Mutating an antibody against a pilus formation protein domain

The surface this antibody covers centers on a short helix of the target, whose proline and alanines offer a small nonpolar patch. A loop rich in basic residues follows the helix, strands with both charged and hydrophobic side chains lie alongside, and polar loops complete the site. The target is a pilus formation protein N-terminal domain-containing protein from Pseudomonadota, and the sequence may be just one domain of it.

Target sequence: MLLPAAAQAQGTPRNFPESALRGKLVVTLPPHVTLNGKPDRLSPGARIHDTANLLVLSGGLVNQELVVNYVRDGHGLIHEVWILTPQEAALKRPVKPT

The binder is an antibody Fv. Residues of its heavy and light chains are marked HC and LC, and residues without a prefix belong to the target. Numbering runs sequentially along each chain and follows no antibody scheme.

Starting design: VH: EVQLQESGPSLVKPSQTLSLTCSVTGDSITDGLWNWIRKFPGNKLEYMGYITSEDITDYNPSLESRISITRDTSKNQYYLQLNSVTTEDTATYFCARLDWKGTNIYWGQGTTLTVSS VL: QAVVTQESALTTSPGETVTLTCRSSTGAVTTSHQVNWVQEKPDHLFTGLIGGTSIRLPGVPARFSGSLIGDKAALTITGAQTEDEAIYFCALIYLNFWVFGGGTKLTVL

Folding the sequences together gives this model.
């Protein structure tokens, strides 16, 4: 059945890695950010995707409060970020067990 | 069927805080995305912000210094607070729910709020 | 910032096909704008019609369709009915918020 694929091409939430976490990101002075109000950092090669899934520069996002899904690298730095549409933000993300 | 009902005062004085309640029936606010939208005199609509099922909020930048959206899952309600109102905040206020699977928007009936001396 | 522009008013007759448009001040409207169309009837009754540019929402009559035409988003009503007389708003996403158009008053004779 191919009908769901056509519907998913428009207005459909992206698929995110299962390891992705949800948070509120503010770029302060790249590579410095806050995540959920706490100081944090982007990795040197961090990628930030806008709601159209296009890459955007962190310098263009300074002082904007962004609802995101994100993944950290092996050093604990924020490595991949997706700025969410309202539809995507309505989806729950699994809380990562500690 | 999801239903949303706004409640709160119909009149607020300038410089005061506007507080509105959205009561939700037919679905739980523990799921979905819960919004506030207002319609000004002259038919202009403004998207104000939302709260998620995980208490993450996102606000229109034009309102960010004055707006707060909160919820109480035990009452199945969510709330709008707008500080330091002026006559420019006179509008009909709507709560609205966005379905995570698609684009289905369930609108409340609206409540008119006047800011006047 | 971005301004979303719609026709202020359109008139049609029962059975006619009418198309409402929605233009972005920033350039061509694309699927990335995730266009939404909503209907307002006289007593502040808002109903979602189209989401994601072209996806008809549950319970919305089949005569309503959404598309992109040229650089604009479009809502087409094929075989308009008298109960379709309403104000129609489009909304486009810019970064993380919807921006509404000014609304089109559709009169059905």
């Amino acid at each position: 059945m191919l009908l769901p694929a056509a519907a998913q091409a428009q207005g459909t939430p992206r698929n995110f890695p299962e390891s992705a976490l949800r948070g509120k990101l503010v770029v302060t002075l790249p590579p410095h950010v806050t995540l959920n109000g706490k100081p944090d950092r982007l990795s040197p090669g961090a990628r930030i995707h806008d709601t159209a899934n296009l890459l955007v520069l962190s310098g263009g996002l300074v002082n904007q409060e962004l609802v995101v899904n994100y993944v950290r690298d092996g050093h604990g730095l924020i490595h991949e970020v997706w700025i969410l549409t309202p539809q995507e933000a309505a989806l729950k993300r699994p809380v990562k067990p500690t | 069927e999801v239903q949303l009902q706004e409640s709160g005062p119909s009149l607020v004085k300038p410089s005061q805080t506007l507080s509105l309640t959205c009561s939700v029936t037919g679905d739980s606010i523990t799921d979905g995305l819960w919004n506030w939208i207002r319609k000004f005199p002259g038919n202009k609509l403004e998207y104000m912000g939302y709260i998620t099922s995980e208490d993450i909020t996102d606000y229109n930048p034009s309102l960010e210094s004055r707006i707060s959206i909160t919820r109480d899952t035990s009452k199945n309600q969510y709330y709008l607070q707008l500080n330091s109102v002026t006559t420019e905040d006179t509008a009909t206020y709507f709560c609205a729910r966005l379905d995570w699977k698609g684009t289905n928007i369930y609108w409340g009936q609206g409540t008119t709020l006047t800011v006047s001396s | 910032q971005a301004v979303v522009t719609q026709e202020s008013a359109l008139t049609t007759s029962p059975g006619e096909t009418v198309t409402l448009t929605c233009r972005s001040s920033t350039g061509a409207v694309t699927t990335s704008h995730q266009v939404n169309w909503v209907q307002e009837k006289p007593d502040h009754l808002f109903t979602g019609l189209i989401g994601g540019t072209s996806i008809r929402l549950p319970g919305v009559p089949a005569r309503f369709s959404g598309s992109l035409i040229g650089d604009k988003a479009a809502l087409t009503i094929t075989g308009a009915q008298t109960e379709d007389e309403a104000i129609y708003f489009c909304a486009l996403i810019y970064l993380n918020f919807w921006v509404f158009g000014g609304g089109t008053k559709l009169t059905v004779l």

All structures and changes in binding described here come from computer prediction, with nothing measured in the lab.

At the start, HC L33 lies against P86, A89 and A90 of the helix, and HC L98, LC I93 and LC W98 also gather around P86. The second heavy-chain loop, CDR-H2, spans the strand residues R22, K24 and V67 and reaches K92 and R93. The light chain also meets the loops carrying Q10, T51 and A52. Each round makes one mutation in the running best and compares the result with it.

Round 1. LC I55L leaves predicted binding about the same. The isoleucine, in CDR-L2, only grazes Q10, and the leucine makes no consistent contact with the target. These side chains are equal in size and differ in where they branch, a distinction that probably matters little at the rim of an interface. The starting design remains the running best.

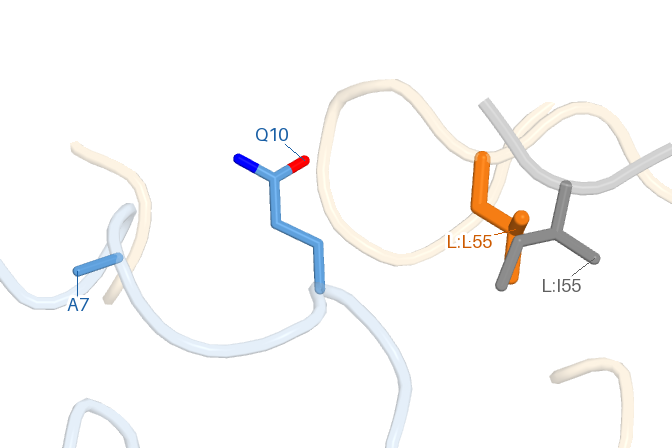
LC I55L is shown near A7 and Q10, with the old side chain in gray, the new one in orange and target residues in blue, as in every close-up. Throughout, dashed lines are the polar contacts of just the one model drawn; the discussion ignores those that don't recur across predictions.

Round 2. HC S53K is predicted to diminish binding. The serine, in CDR-H2, just brushes K92. With lysine in its place the antibody cannot be positioned reliably on the target, so there are no new contacts to interpret. A long, positively charged side chain beside the target's own lysine could bring both repulsion and crowding, though that is an inference. The mutation is dropped.

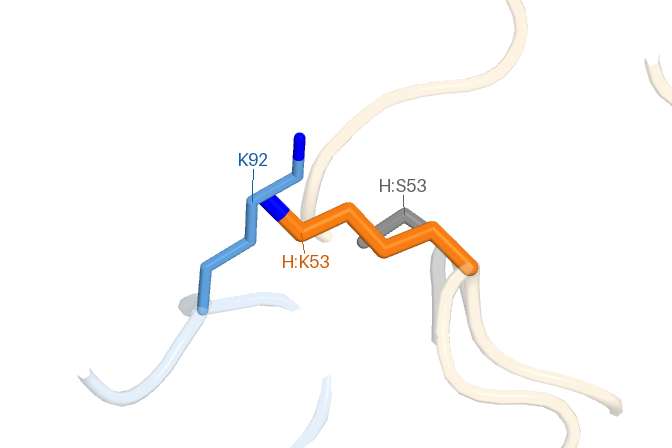
HC S53K is shown beside K92, with the variant laid onto the earlier design's pose.

Round 3. For HC S53P, the predicted effect is large and positive. Where serine hardly reached K92, proline rests against both K92 and A90, at the end of the helix. Elsewhere, HC Y50 gains contact with V67 and HC W100 with P13. Proline's compact ring can sit close to an alanine and to the hydrocarbon stem of a lysine. It also restricts the backbone, which may hold CDR-H2 in a shape that fits. This variant becomes the running best.

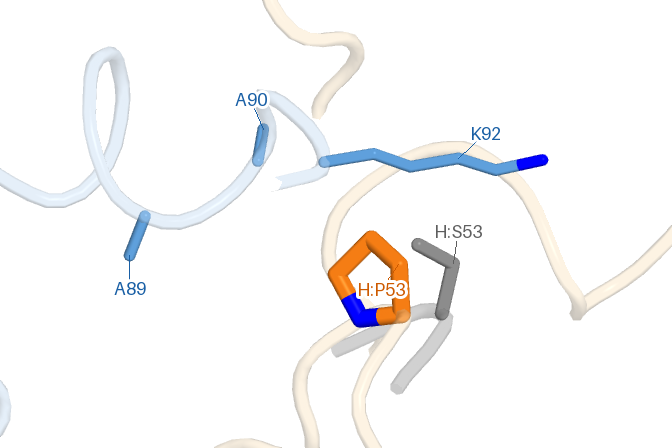
HC S53P is shown with A89, A90 and K92.

Round 4. HC K101R is computed to be unfavorable. The lysine, in CDR-H3, has no lasting contact with the target, while the arginine forms a backbone hydrogen bond with Q87. At the same time, neighboring HC W100 loses its contact with P13. The bulkier end of arginine may shift the loop, and a hydrogen bond gained need not repay what is disturbed around it. The running best keeps its lysine.

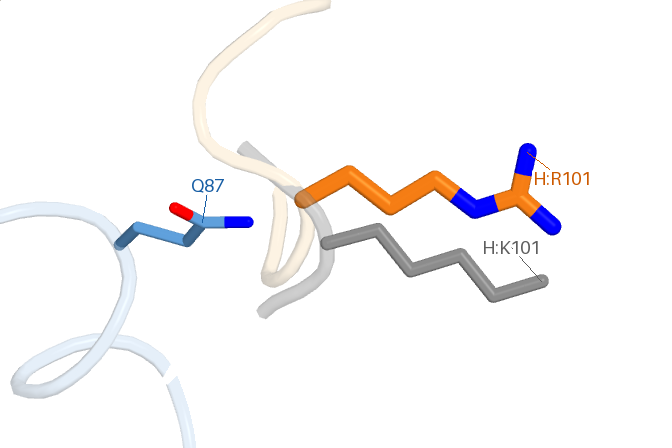
HC K101R is shown with Q87.

Round 5. With HC L33I, predicted binding diminishes. Both side chains, in CDR-H1, lie against P86, A89 and A90. The variant even adds a hydrogen bond between the backbones of HC G32 and A90, although HC E54 stops resting on R93. These contacts do not clearly account for the result. Isoleucine branches closer to the backbone than leucine and may fit the same patch less comfortably. Leucine stays.

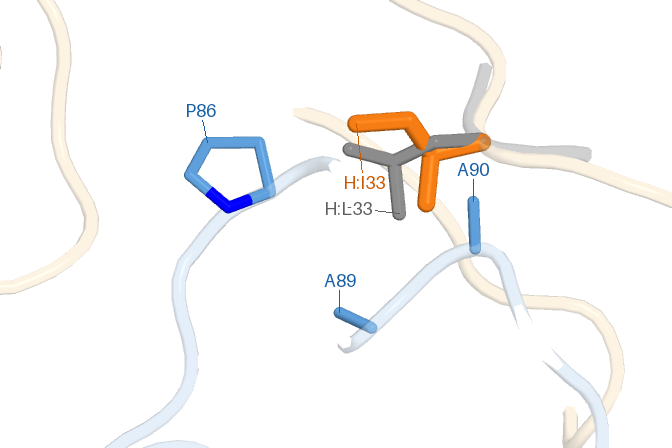
HC L33I is shown against P86, A89 and A90.

Round 6. HC D31Y has a negative predicted effect. In the running best, this CDR-H1 aspartate forms a salt bridge with K92, whereas the tyrosine finds no stable partner on the target. HC L98 picks up a contact with Q87, evidently without making up the difference. The likely cost is the removal of a negative charge beside a basic loop, and the aspartate is retained.

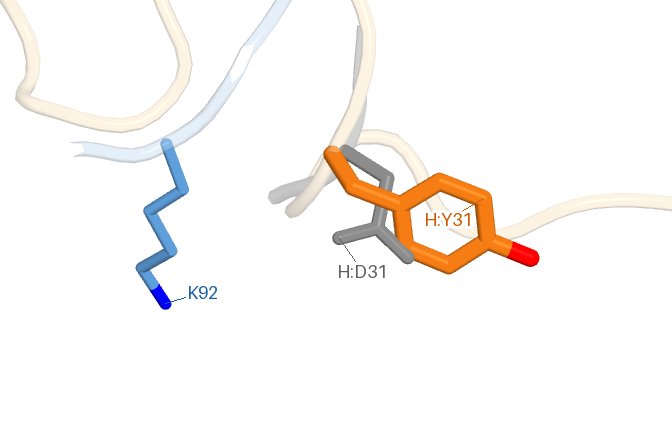
HC D31Y is shown with K92.

Round 7. HC L33N is predicted to diminish binding sharply. The leucine covers P86, A89 and A90, but the asparagine variant yields no dependable model of the complex. Asparagine is not far from leucine in size, yet its amide needs hydrogen-bond partners that proline and alanine side chains cannot supply. Together with round 5, this suggests that the patch is sensitive to shape and still more to polarity. The running best is unchanged.

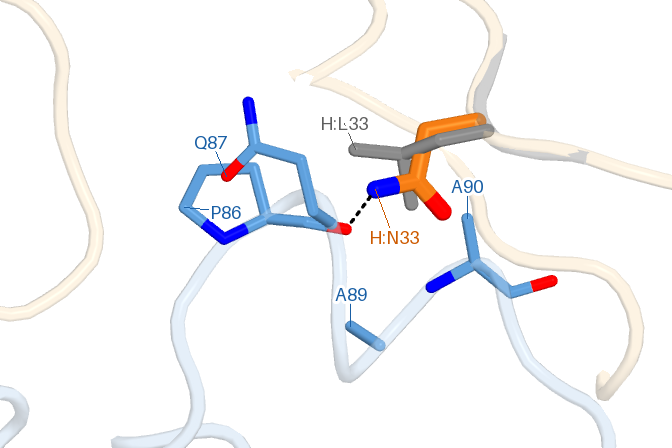
HC L33N is shown with P86, Q87, A89 and A90.

Round 8. LC I93F is computed to be favorable. The isoleucine, in CDR-L3, touches P86, and the phenylalanine keeps that contact while extending to T51. An aromatic ring stacks well on proline, and its greater reach plausibly links the helix to the neighboring loop. The wider interface adjusts too: LC S32 gains a hydrogen bond to D50 and a backbone hydrogen bond to T51, and the backbones of HC G32 and A90 pair up. In exchange, HC Y50 lets go of A89, HC E54 loses its packing on R93, and HC W100 leaves P13. The new running best carries LC I93F along with HC S53P.

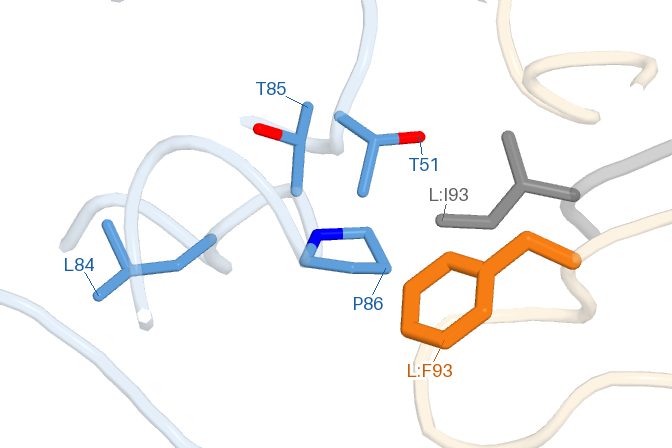
LC I93F is shown with T51, L84, T85 and P86.

Round 9. For LC N96K, the predicted effect is strongly negative. The asparagine, also in CDR-L3, hydrogen-bonds to the backbone of E65 and rests on L66. Lysine keeps a hydrogen bond to that backbone but lies against E65 instead of L66, and no salt bridge appears despite the opposite charges. The short amide may suit a space that fits a long, charged chain poorly, though the contacts hardly explain so large a drop. Asparagine is kept.

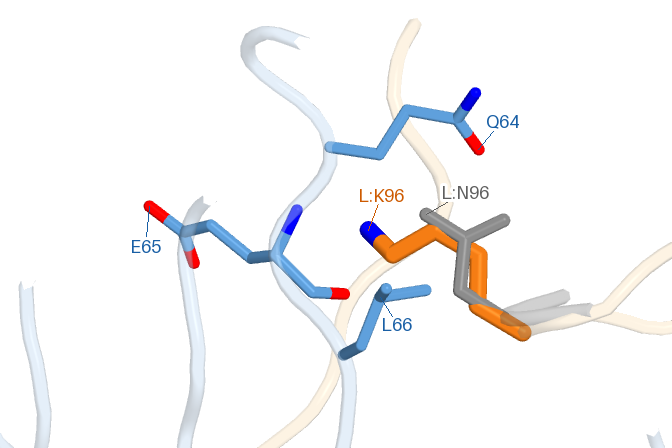
LC N96K is shown with Q64, E65 and L66.

Round 10. HC L98V is computed to be roughly neutral. Although this CDR-H3 leucine met the helix in the starting design, it has no consistent target contact in the model used for this comparison. The smaller valine only skims Q87 and A90. The position appears to contribute little through close packing, which would explain why it tolerates trimming. The running best stays as it is.

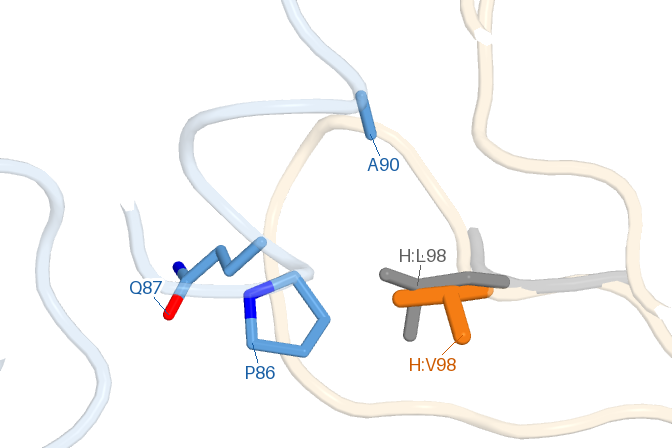
HC L98V is shown with P86, Q87 and A90.

Round 11. HC E54Y is predicted to diminish binding. The glutamate, in CDR-H2, forms a salt bridge with R22, lies against R22 and V95, and hydrogen-bonds to the backbone of R93. Tyrosine preserves that hydrogen bond and touches R22, K92 and R93, but gives up the salt bridge and V95. Nearby, HC I56 gains V67, HC D58 moves from V67 to E65, and HC L33 loses A89. Among so many basic residues, an aromatic ring seems a poor substitute for a negative charge. The mutation is not carried forward.

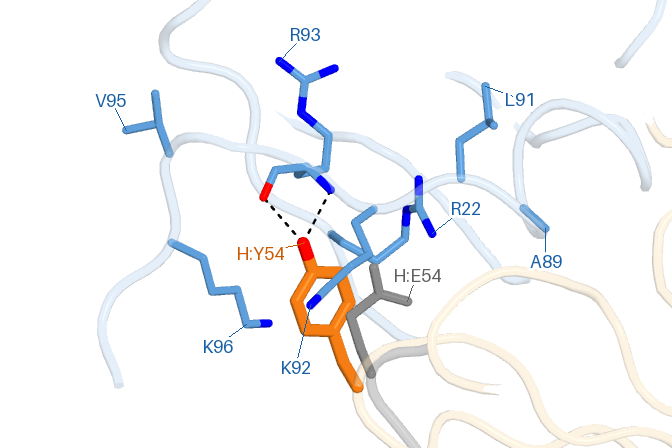
HC E54Y is shown with surrounding target residues, including R22, K92, R93 and V95.

Round 12. LC S32R is computed to be unfavorable. The serine, in CDR-L1, has a hydrogen bond to D50 and a backbone hydrogen bond to T51. Arginine loses both and rests on A52, while LC F93 loses its contact with T51. Arginine could in principle pair with D50, but here it does not, and its bulk probably keeps this target loop from sitting close. The running best retains serine.

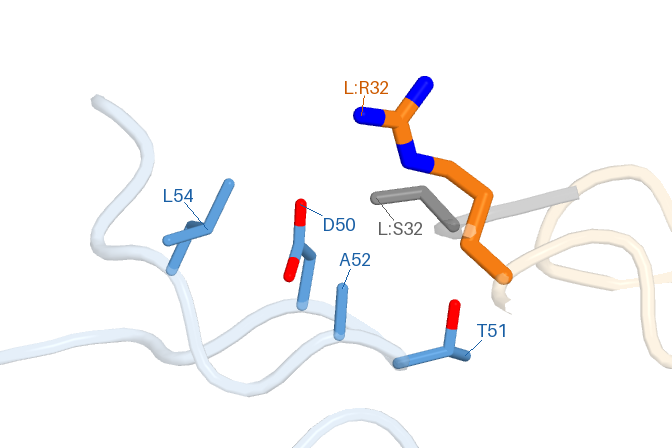
LC S32R is shown with D50, T51, A52 and L54.

Round 13. LC I55Y brings essentially no predicted change in binding. The isoleucine now rests on Q10, and the tyrosine has no persistent contact with the target. As with leucine in round 1, losing touch with Q10 costs nothing evident, which suggests that this contact is incidental. Isoleucine stays in the running best.

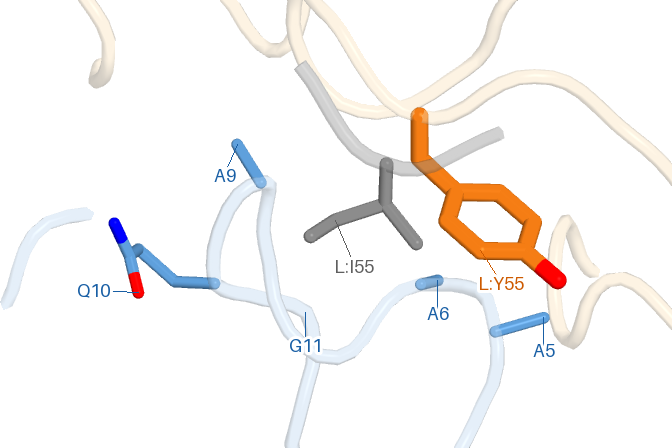
LC I55Y is shown near A5, A6, A9, Q10 and G11.

Round 14. HC D58I is predicted to boost binding. The aspartate, in CDR-H2, lies against V67, while the isoleucine covers both V67 and E65. A branched hydrocarbon is a more natural partner for valine than a carboxylate, which pays a price for shedding water. The mutation also removes a negative charge near acidic E65, and either effect could contribute. It joins HC S53P and LC I93F in the running best.

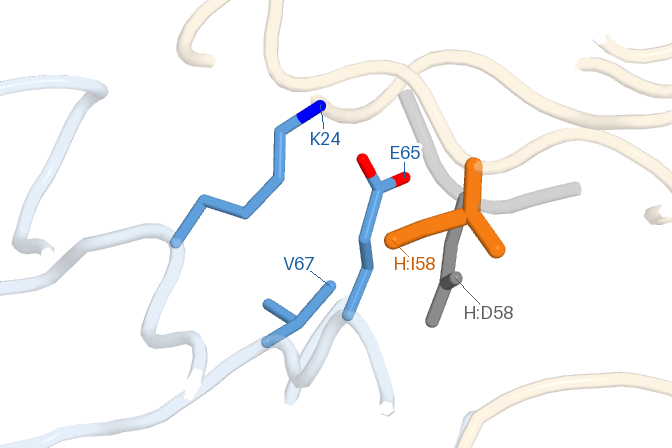
HC D58I is shown with K24, E65 and V67.

Round 15. HC P53I has a negative predicted effect. Proline contacts A90 and K92, whereas isoleucine holds on to K92 alone. Next door, HC E54 loses its hydrogen bond to the R93 backbone, and farther away LC I55 leaves Q10 and LC N96 leaves L66. Being nonpolar is apparently not enough at this position. Since serine and lysine also fall short of proline, the ring's shape or its backbone restraint is the likelier advantage. Proline remains.

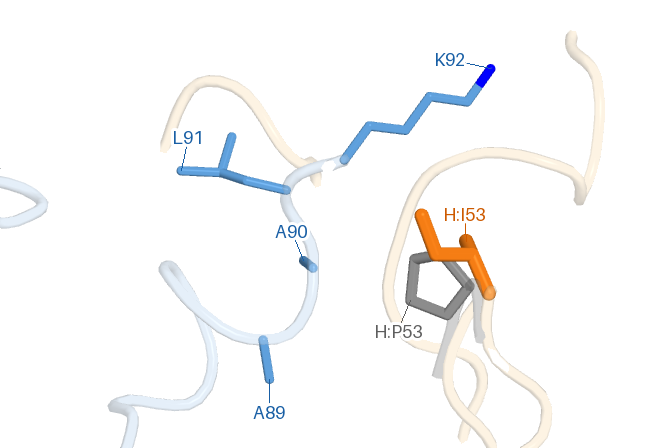
HC P53I is shown with A89, A90, L91 and K92.

Round 16. With HC K101D, predicted binding stays about level. The lysine makes only glancing contact with G11 and Q87, and the aspartate has no regular contact at all. LC I55 and LC N96 again lose Q10 and L66, so those losses alone probably do not explain round 15. Because reversing the charge matters so little, the penalty for arginine in round 4 more likely reflects size or shape. The running best is unchanged.

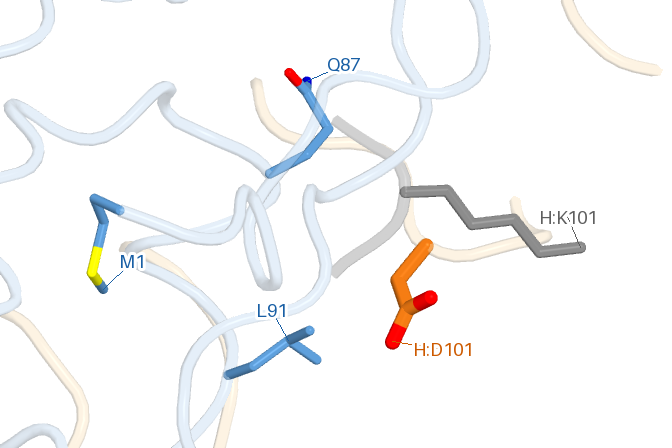
HC K101D is shown with M1, Q87 and L91.

The best design overall is the one from round 14, carrying HC S53P, HC D58I and LC I93F. It is predicted to bind far better than the starting design, and its interface is modelled with confidence.

Final design: VH: EVQLQESGPSLVKPSQTLSLTCSVTGDSITDGLWNWIRKFPGNKLEYMGYITPEDITIYNPSLESRISITRDTSKNQYYLQLNSVTTEDTATYFCARLDWKGTNIYWGQGTTLTVSS VL: QAVVTQESALTTSPGETVTLTCRSSTGAVTTSHQVNWVQEKPDHLFTGLIGGTSIRLPGVPARFSGSLIGDKAALTITGAQTEDEAIYFCALFYLNFWVFGGGTKLTVL

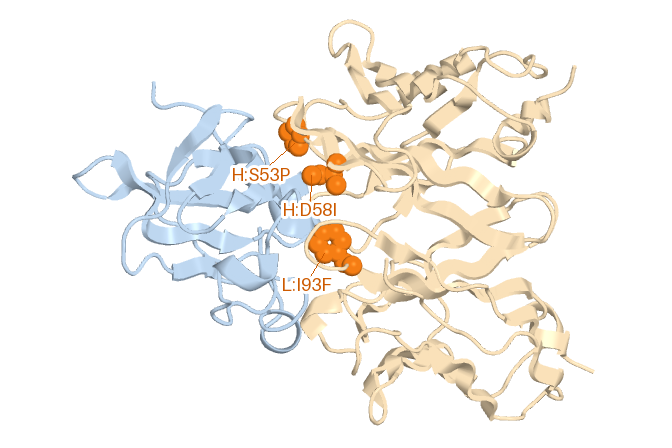
The whole final complex is shown with the target in pale blue, the binder in pale orange and the side chains that differ from the start as orange spheres.

On this target, the predictions favor well-fitted nonpolar cover for the helix: leucine at HC 33 over P86, A89 and A90, proline at HC 53 against A90 and K92, and phenylalanine at LC 93 spanning P86 and T51. They also favor a hydrophobic residue, isoleucine, at HC 58 over V67. HC W100 on L91 and LC W98 on P86 add to the modelled interface, though neither is tested by mutation.

Around this core, the predictions favor acidic side chains facing basic ones: glutamate at HC 54 for R22 and aspartate at HC 31 near K92, although the latter's salt bridge is not evident in the final model. Small polar residues are preferred at LC 32 beside D50 and T51, and at LC 96 beside the E65 backbone. LC 55 and HC 98 tolerate the replacements tried, and HC 101 accepts aspartate but not arginine. The changes to avoid, by these predictions, are a polar or differently branched residue at HC 33, the loss of proline at HC 53, tyrosine in place of the acids at HC 31 and HC 54, and long basic side chains at HC 53, LC 32 or LC 96, even where an acidic target residue lies nearby.